# An antibody Fv against a Rhizobium curlin repeat protein

The target is a curlin associated repeat-containing protein from Rhizobium, possibly a single domain of it. Its binding site is a face of β-strands rich in alanine, valine and other nonpolar residues, bordered by polar and charged loops.

Target sequence: MSTRTLLFSAAFALVSTAAFAGGNVSVTSQSGNGNVSAIGQVGHGNFAGIGQVGKGNYGQSIQTGRDNISATAQFGKNNQSYTTQAGRDNLSATVQFSHGNYSETTQSGKNNTSVTVQH

Starting Fv: VH: QVQLVESGPALVKPTQTLTLTCSFSGFSLSIDEMIVSWIRQPPGKALEWLALIIGGVIKYYSSSLKTRLTISKDTSKSQVVLTMTNMDPVDTATYYCARGPTRTGNYYDDSELWGRGTLVTVSS VL: QPVLTQPPSASGTPGQRVTISCSGSSSNSGLRRLSWYQQVPGTAPKLLIYGYDSRPSGVPDRFSGSKSATSASLAISGLQSEDEADYYCAAIHTSYGIEVVFGGGTKLTVL

Predicted starting complex, target first:
Amino acid sequence: MSTRTLLFSAAFALVSTAAFAGGNVSVTSQSGNGNVSAIGQVGHGNFAGIGQVGKGNYGQSIQTGRDNISATAQFGKNNQSYTTQAGRDNLSATVQFSHGNYSETTQSGKNNTSVTVQH
Amino acid sequence: QVQLVESGPALVKPTQTLTLTCSFSGFSLSIDEMIVSWIRQPPGKALEWLALIIGGVIKYYSSSLKTRLTISKDTSKSQVVLTMTNMDPVDTATYYCARGPTRTGNYYDDSELWGRGTLVTVSS
Amino acid sequence: QPVLTQPPSASGTPGQRVTISCSGSSSNSGLRRLSWYQQVPGTAPKLLIYGYDSRPSGVPDRFSGSKSATSASLAISGLQSEDEADYYCAAIHTSYGIEVVFGGGTKLTVL
Repeated sequence: MSTRTLLFSAAFALVSTAAFAGGNVSVTSQSGNGNVSAIGQVGHGNFAGIGQVGKGNYGQSIQTGRDNISATAQFGKNNQSYTTQAGRDNLSATVQFSHGNYSETTQSGKNNTSVTVQH
Repeated sequence: QVQLVESGPALVKPTQTLTLTCSFSGFSLSIDEMIVSWIRQPPGKALEWLALIIGGVIKYYSSSLKTRLTISKDTSKSQVVLTMTNMDPVDTATYYCARGPTRTGNYYDDSELWGRGTLVTVSS
Repeated sequence: QPVLTQPPSASGTPGQRVTISCSGSSSNSGLRRLSWYQQVPGTAPKLLIYGYDSRPSGVPDRFSGSKSATSASLAISGLQSEDEADYYCAAIHTSYGIEVVFGGGTKLTVL
């Protein structure tokens, strides 16, 4: 089991609480240098996680509405990820490896699912 | 189309480690855009979720079983692998793998595909 | 940890409408993207409804899902003998990480 995978999963689990009924949850984990994460949540029950390992990665999640789920994992250097969800029950997962990758995900409506992996 | 088949031992002894493999028919690149789950069902009982893997790297586990479970992707074989340590007779169940919604070329498939399941019996 | 509660059984006659409920142990807090599954005995489960009310391609429109303030429901209209199966609700819970929770299942008998 890789250290990156265990760290991401463990950090994610340890921050979550059962008391977030109607609230929003954000979880960030950063390892390395110069990584930046930004999470904006307006509404209820939204969940956003951003995990970064490496240098200079930028991860952003913007959620408006309810019960949206976003998960972002960046491994490497200078990867950029932008996730925007508007509506309800949308799910987005983004994984970036290596360096210089750019990802932009926009979901509007309900029950949309997106999974993006870049090498 | 993508087809899922679970494989592994039909019989394990208590305390042994179970390794199950979910094999995908099709191109390996589609597995990188999938949500793949493992679920089990003891005979005559309800479905119980075990773990999932998103994009081959984002992993989540059942909170009650997480110390015993490891999920991973083997890209070279288009497979998702579940390992469960310290098996006990109460772990006797049919084990399923399942794939959530995914892209297939230029199309979005909002269906969910399950394997046929594999029965694992834990007994001396 | 939330529990999804379903009636253990339900029944109906051909042509009728049957509903199966699914409720959380608390105010449905923390549960998201509730889905419904059909399992014909001896087979793998099949997704019928996701996100409370969305139906994937290939599922007949006589299957429908809905949400109220306290529960979710699966409705089967025009009941047919092949609808005799076990039905499970499932949802995503995010309070201790992401995990999937299944209900206990409902055995539907077509009389």

Numbering is sequential along each chain. Antibody residues are marked heavy or light, and unmarked residues belong to the target. All structures and binding effects described here are computed, and only experiments could confirm them.

## 1. Light R32Q and G51N

Mutations light R32Q in CDR-L1 and light G51N in CDR-L2 sharply decrease predicted affinity. In the starting design, the arginine forms a salt bridge with D67 and a hydrogen bond to the G45 backbone, while the glycine backbone bonds to R88 and N111. The variant cannot be placed reliably on the target. Lost charge or crowding at the glycine could be responsible, and neither mutation is kept.

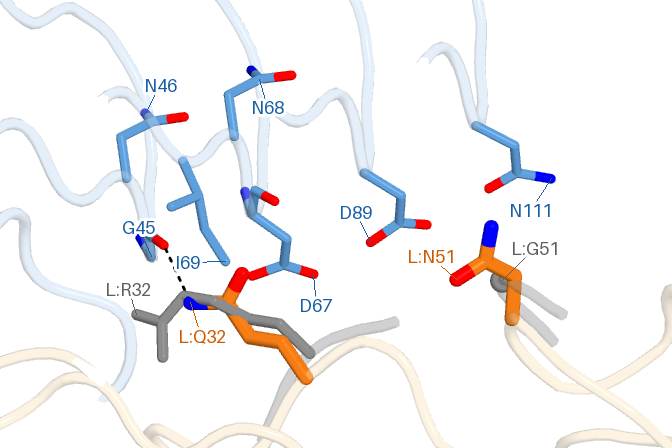
Light R32Q and G51N near G45, D67 and N111, with old side chains gray, new ones orange and target residues blue. These views use one predicted model apiece and draw its polar contacts as dashes; the text goes by what most predictions agree on, which may be fewer bonds.

## 2. Heavy I58M

Heavy I58M, in CDR-H2, is predicted to improve binding and is carried forward. Isoleucine rests against F8, A71, A73 and V95; methionine keeps the last three and exchanges F8 for T72. Its flexible, unbranched chain may fit better over these small strand residues. The gain comes although light R32 loses its salt bridge with D67.

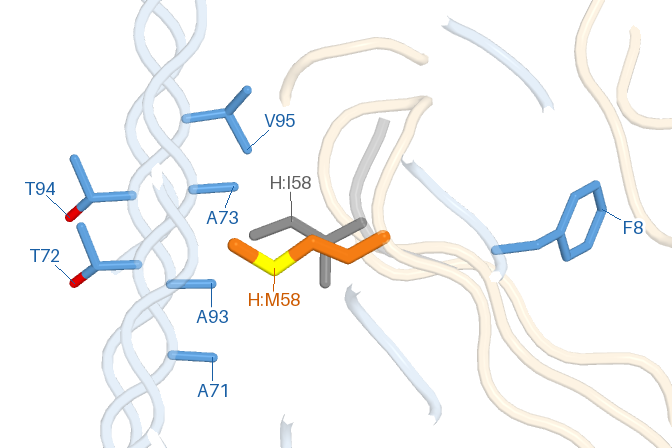
Heavy I58M beside F8, A71, T72, A73 and V95.

## 3. Heavy Y60F and Y61L

Together, heavy Y60F and Y61L in CDR-H2 leave predicted affinity essentially unchanged and are not adopted. Heavy Y60 only grazes A71, and neither heavy Y61 nor the two replacements hold a lasting target contact. The hydroxyl of heavy Y60 appears dispensable.

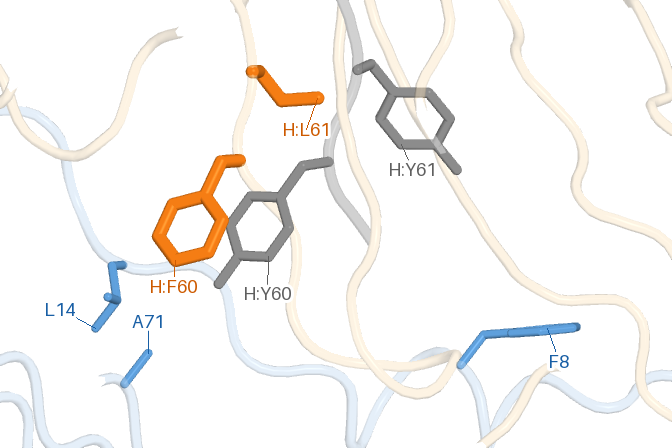
Heavy Y60F and Y61L with F8, L14 and A71.

## 4. Heavy G55V

The CDR-H2 mutation heavy G55V is far inferior by the score to the best design so far. Glycine lies at the edge of contact with V115 and V117, whereas the valine variant has no dependable binding geometry. A branched side chain may lack room here, or may strain a loop conformation that glycine allows.

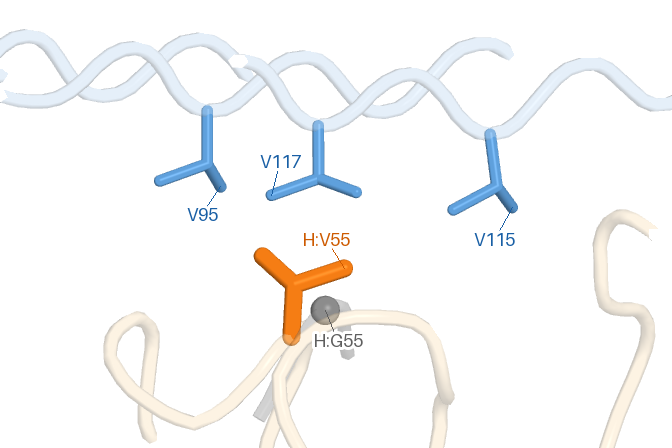
Heavy G55V near V95, V115 and V117.

## 5. Light R33H

Predicted affinity decreases with light R33H in CDR-L1. Arginine lies along D89, L91 and N111 and forms hydrogen bonds to T113 and the backbones of D89 and N112. Histidine is shorter and has fewer donors, so it probably cannot span this network, although the modelled complex is too uncertain to show its contacts.

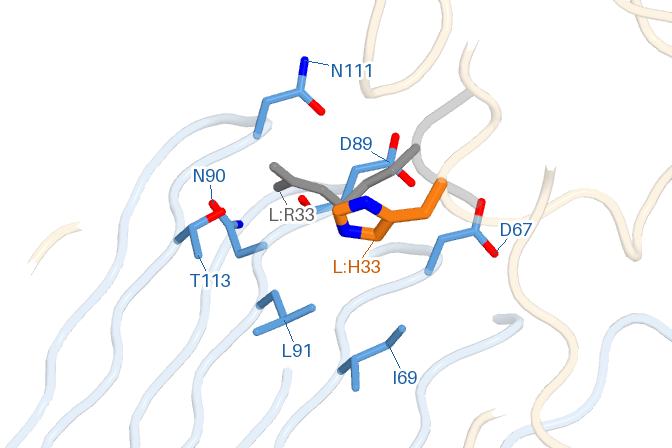
Light R33H among D89, L91, N111 and T113.

## 6. Light T94R

Light T94R, in CDR-L3, is superior by the score and joins the best design so far. Threonine sits against F47, while arginine reaches G23. Elsewhere, heavy M58 gains contact with A93 and light I98 with I69, though light K67 loses a salt bridge to the target's D67. The benefit may come from longer reach or from this adjusted packing.

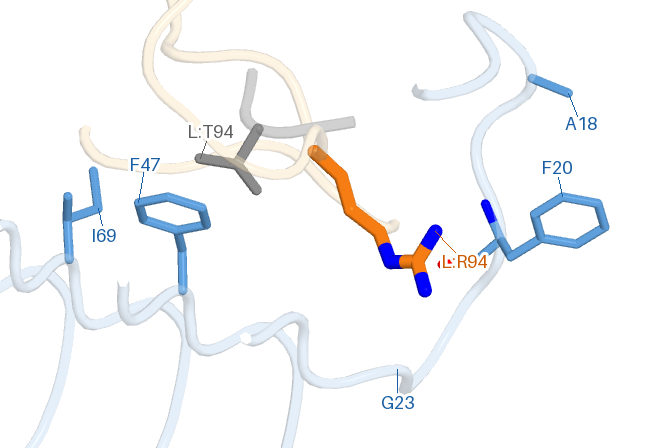
Light T94R with F20, G23, F47 and I69.

## 7. Light Y96E

Also in CDR-L3, light Y96E is predicted to impair binding. Tyrosine covers V15 and V25, but glutamate merely brushes V27 and F47, and heavy D32 loses contact with V117. A carboxylate is costly to remove from water and is probably a poor substitute for a ring on this nonpolar patch.

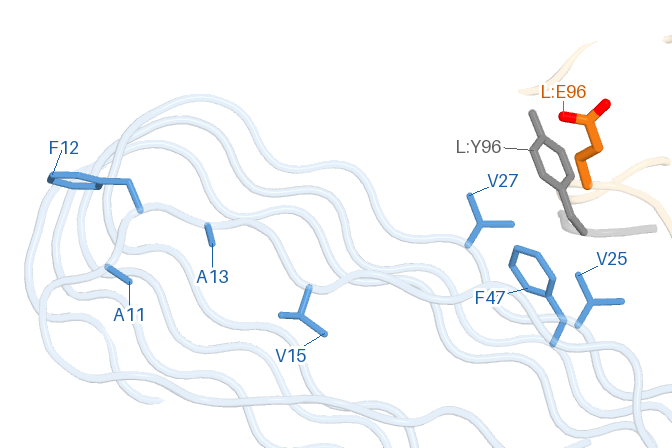
Light Y96E near V15, V25, V27 and F47.

## 8. Heavy G100L and R103L

Introducing heavy G100L and R103L into CDR-H3 increases predicted affinity, and both are carried forward. Neither original residue engages the target steadily. Nor does heavy L100, and heavy L103 only skims L91 and T113. However, the backbone of heavy T104 gains a hydrogen bond to T113, while CDR-H2 gives up some packing. The leucines may act by reshaping the loop, but their separate contributions are unknown.

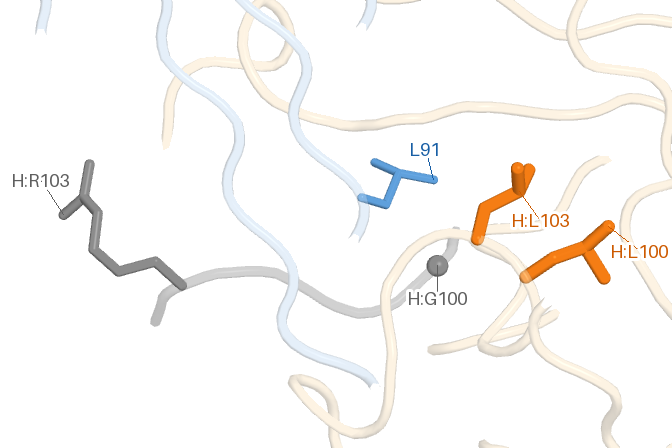
Heavy G100L and R103L with L91, the old binder superimposed on the new pose.

## 9. Heavy G55N

The variant carrying heavy G55N is inferior by the score. Glycine makes only glancing contact with V95, F97 and V117; asparagine presses against both valines and bonds to the T116 backbone. Meanwhile, heavy D32 loses its hydrogen bond to H119. Since valine also fares poorly, this loop position seems to need glycine's small size or backbone freedom more than added contacts.

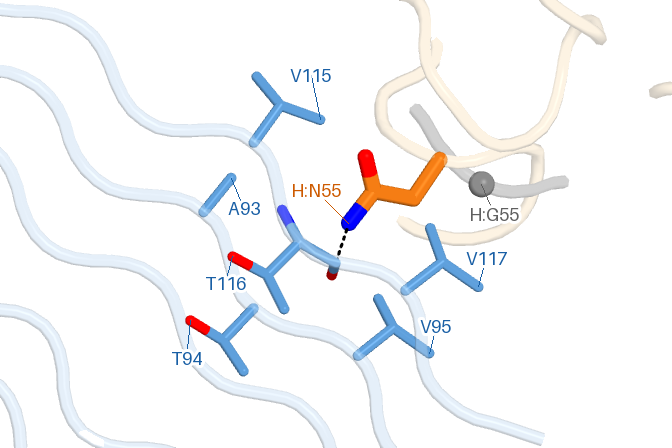
Heavy G55N beside V95, T116 and V117, the old binder superimposed on the new pose.

## 10. Light R94T

The reversion light R94T decreases predicted affinity. In the best design so far, this arginine now lies against F20 and G45 and forms a salt bridge with D67, despite the nearby positive charge of R66. Threonine returns to F47 and gives up those interactions, suggesting that arginine's reach and charge outweigh the repulsion.

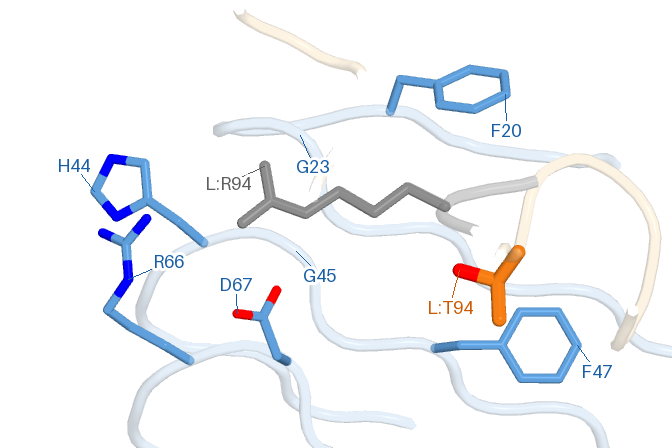
Light R94T among F20, G45, F47, R66 and D67.

## 11. Light D53S and R94Y

Combining light D53S in CDR-L2 with light R94Y is predicted to impair binding severely. Serine loses the aspartate's salt bridge to K110, and tyrosine loses the arginine's to D67. The ring spreads over V25, G45, N46, F47 and I69 and bonds to the G45 backbone, but the antibody shifts and light R32 loses its own bond there. Broader packing apparently cannot replace the charge pairs, though the loss cannot be apportioned between the mutations.

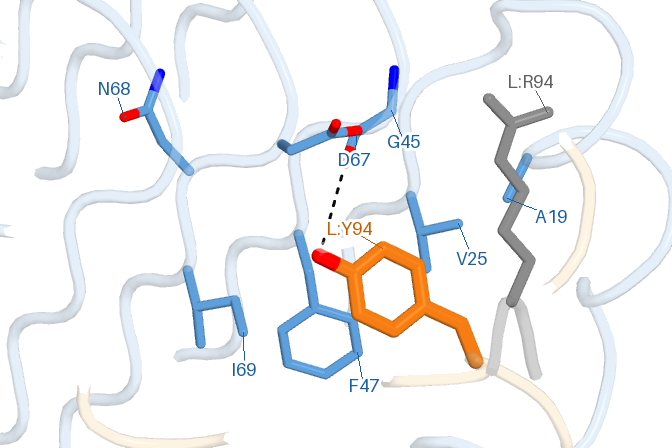
Light R94Y with V25, G45, F47, D67 and I69, the old binder superimposed on the new pose.

## 12. Light S95T

Light S95T, in CDR-L3, makes no appreciable difference to predicted binding, so serine stays. Serine has marginal contact with F20, V25 and F47, and threonine with S16, A18 and F47. The extra methyl group seems to find no pocket to fill.

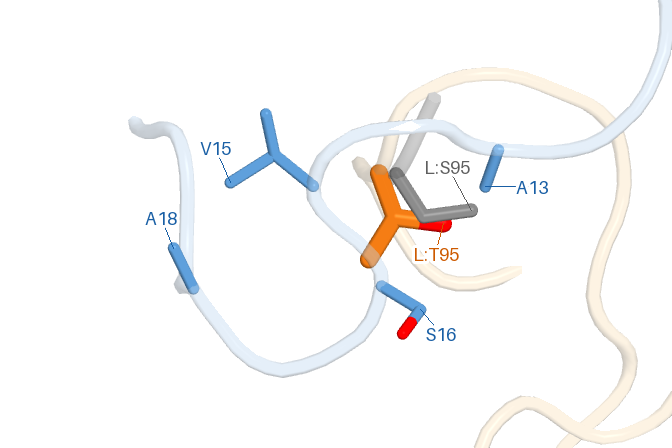
Light S95T near S16 and A18, the old binder superimposed on the new pose.

## 13. Heavy Y107H

Predicted affinity holds about level with heavy Y107H in CDR-H3, and the mutation is not kept. Tyrosine leans on T113, whereas histidine has no persistent partner. Either that contact contributes little, or new packing between heavy M58 and V95 offsets its loss.

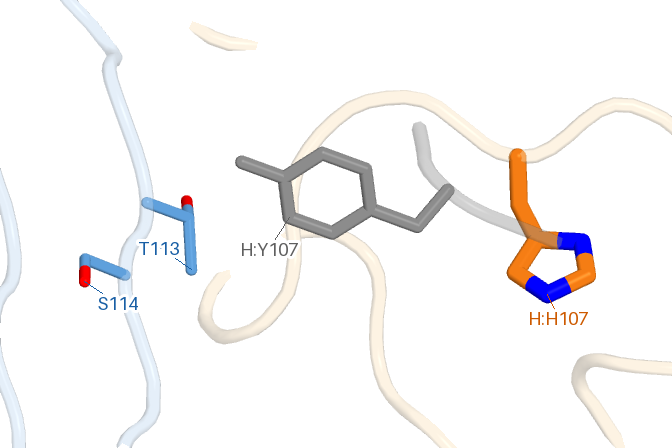
Heavy Y107H beside T113 and S114.

## 14. Heavy Y60G and L103F

Heavy Y60G in CDR-H2, paired with heavy L103F in CDR-H3, greatly decreases predicted affinity. Glycine loses the tyrosine's faint contacts with F47 and A71, while phenylalanine, like leucine, only skirts the surface around T113. Hydrogen bonds from heavy D32 to H119 and heavy T104 to T113 disappear. Removing one ring or adding the other may disturb the loops, and this variant cannot distinguish the two.

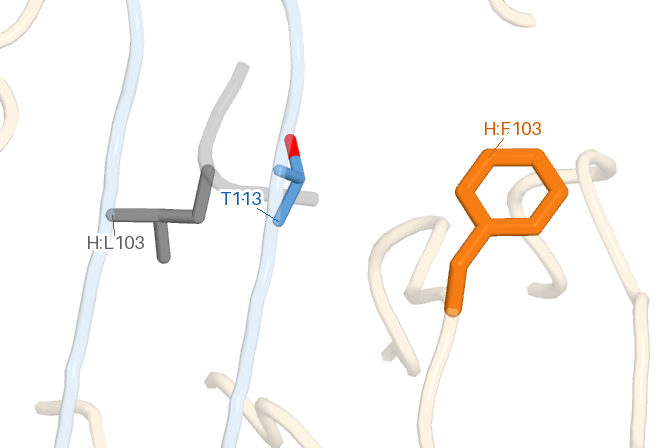
Heavy L103F near T113, the old binder superimposed on the new pose.

## 15. Light R32K and Y96E

With light R32K and Y96E together, the Fv is inferior by the score. Lysine preserves the arginine's bond to the G45 backbone and its packing against D67 and I69. Glutamate gives up V25, and light R94 loses its salt bridge, although light D53 gains one with R88. Light Y96E is unfavorable alone in variant 7, making it the likelier cause.

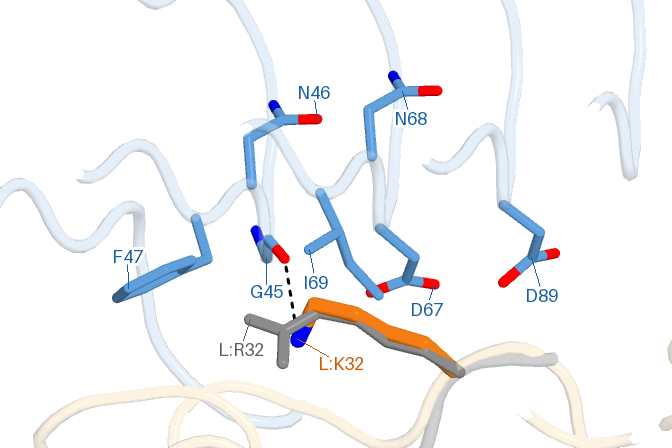
Light R32K beside G45, D67 and I69.

## 16. Heavy Y60L

On its own, heavy Y60L is predicted to impair binding greatly. Leucine meets F12 in place of the tyrosine's slight contacts with F47 and A71, and light R94 loses its salt bridge to D67. Direct contacts hardly explain so large an effect. Because the variant with phenylalanine here is tolerated and those with leucine or glycine are not, an aromatic ring may support the antibody's own binding surface.

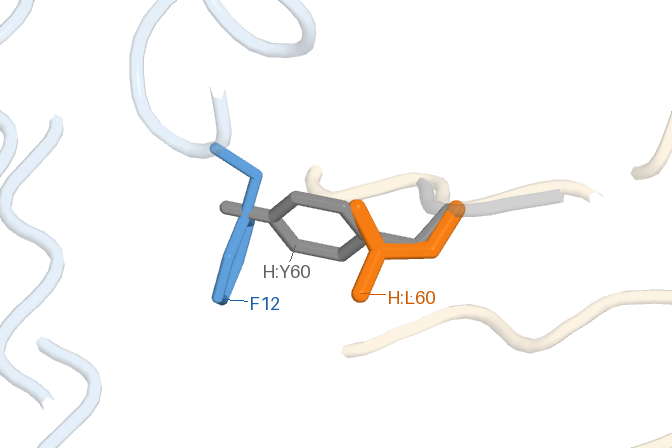
Heavy Y60L with F12, the old binder superimposed on the new pose.

## The final design

The best design overall is variant 8, which carries heavy I58M, G100L and R103L with light T94R. Its predicted affinity is far higher than that of the starting Fv, and its interface is modelled with confidence.

Final Fv: VH: QVQLVESGPALVKPTQTLTLTCSFSGFSLSIDEMIVSWIRQPPGKALEWLALIIGGVMKYYSSSLKTRLTISKDTSKSQVVLTMTNMDPVDTATYYCARLPTLTGNYYDDSELWGRGTLVTVSS VL: QPVLTQPPSASGTPGQRVTISCSGSSSNSGLRRLSWYQQVPGTAPKLLIYGYDSRPSGVPDRFSGSKSATSASLAISGLQSEDEADYYCAAIHRSYGIEVVFGGGTKLTVL

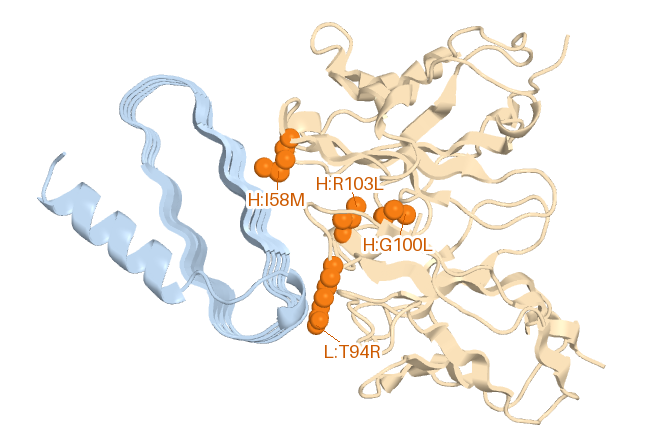
The whole final complex, with the target pale blue, the binder pale orange and side chains that differ from the start as orange spheres.

## What this target wants from a binder

On the strand face, the predictions favor nonpolar side chains: flexible heavy M58 over A71 and T72, and aromatic light Y96 on V25. Heavy I35, I54 and V57 and light I92 and I98 complete this surface, though none is varied. In CDR-H3, the heavy L100 and L103 pair is favored, perhaps for its effect on loop shape.

At the target's loops, the predictions favor long, positive side chains that can donate hydrogen bonds: light R33 at D89 and N112, light R94 near D67, and light R32 at G45, where lysine makes similar contacts. Light D53 supplies a negative partner for K110.

The changes to avoid, by these predictions, are shortening light R33 or R94, putting a carboxylate in place of light Y96, adding a side chain at heavy G55 and removing the aromatic ring of heavy Y60. The last two positions scarcely meet the target, so sparse contact does not mean that a residue is free to change.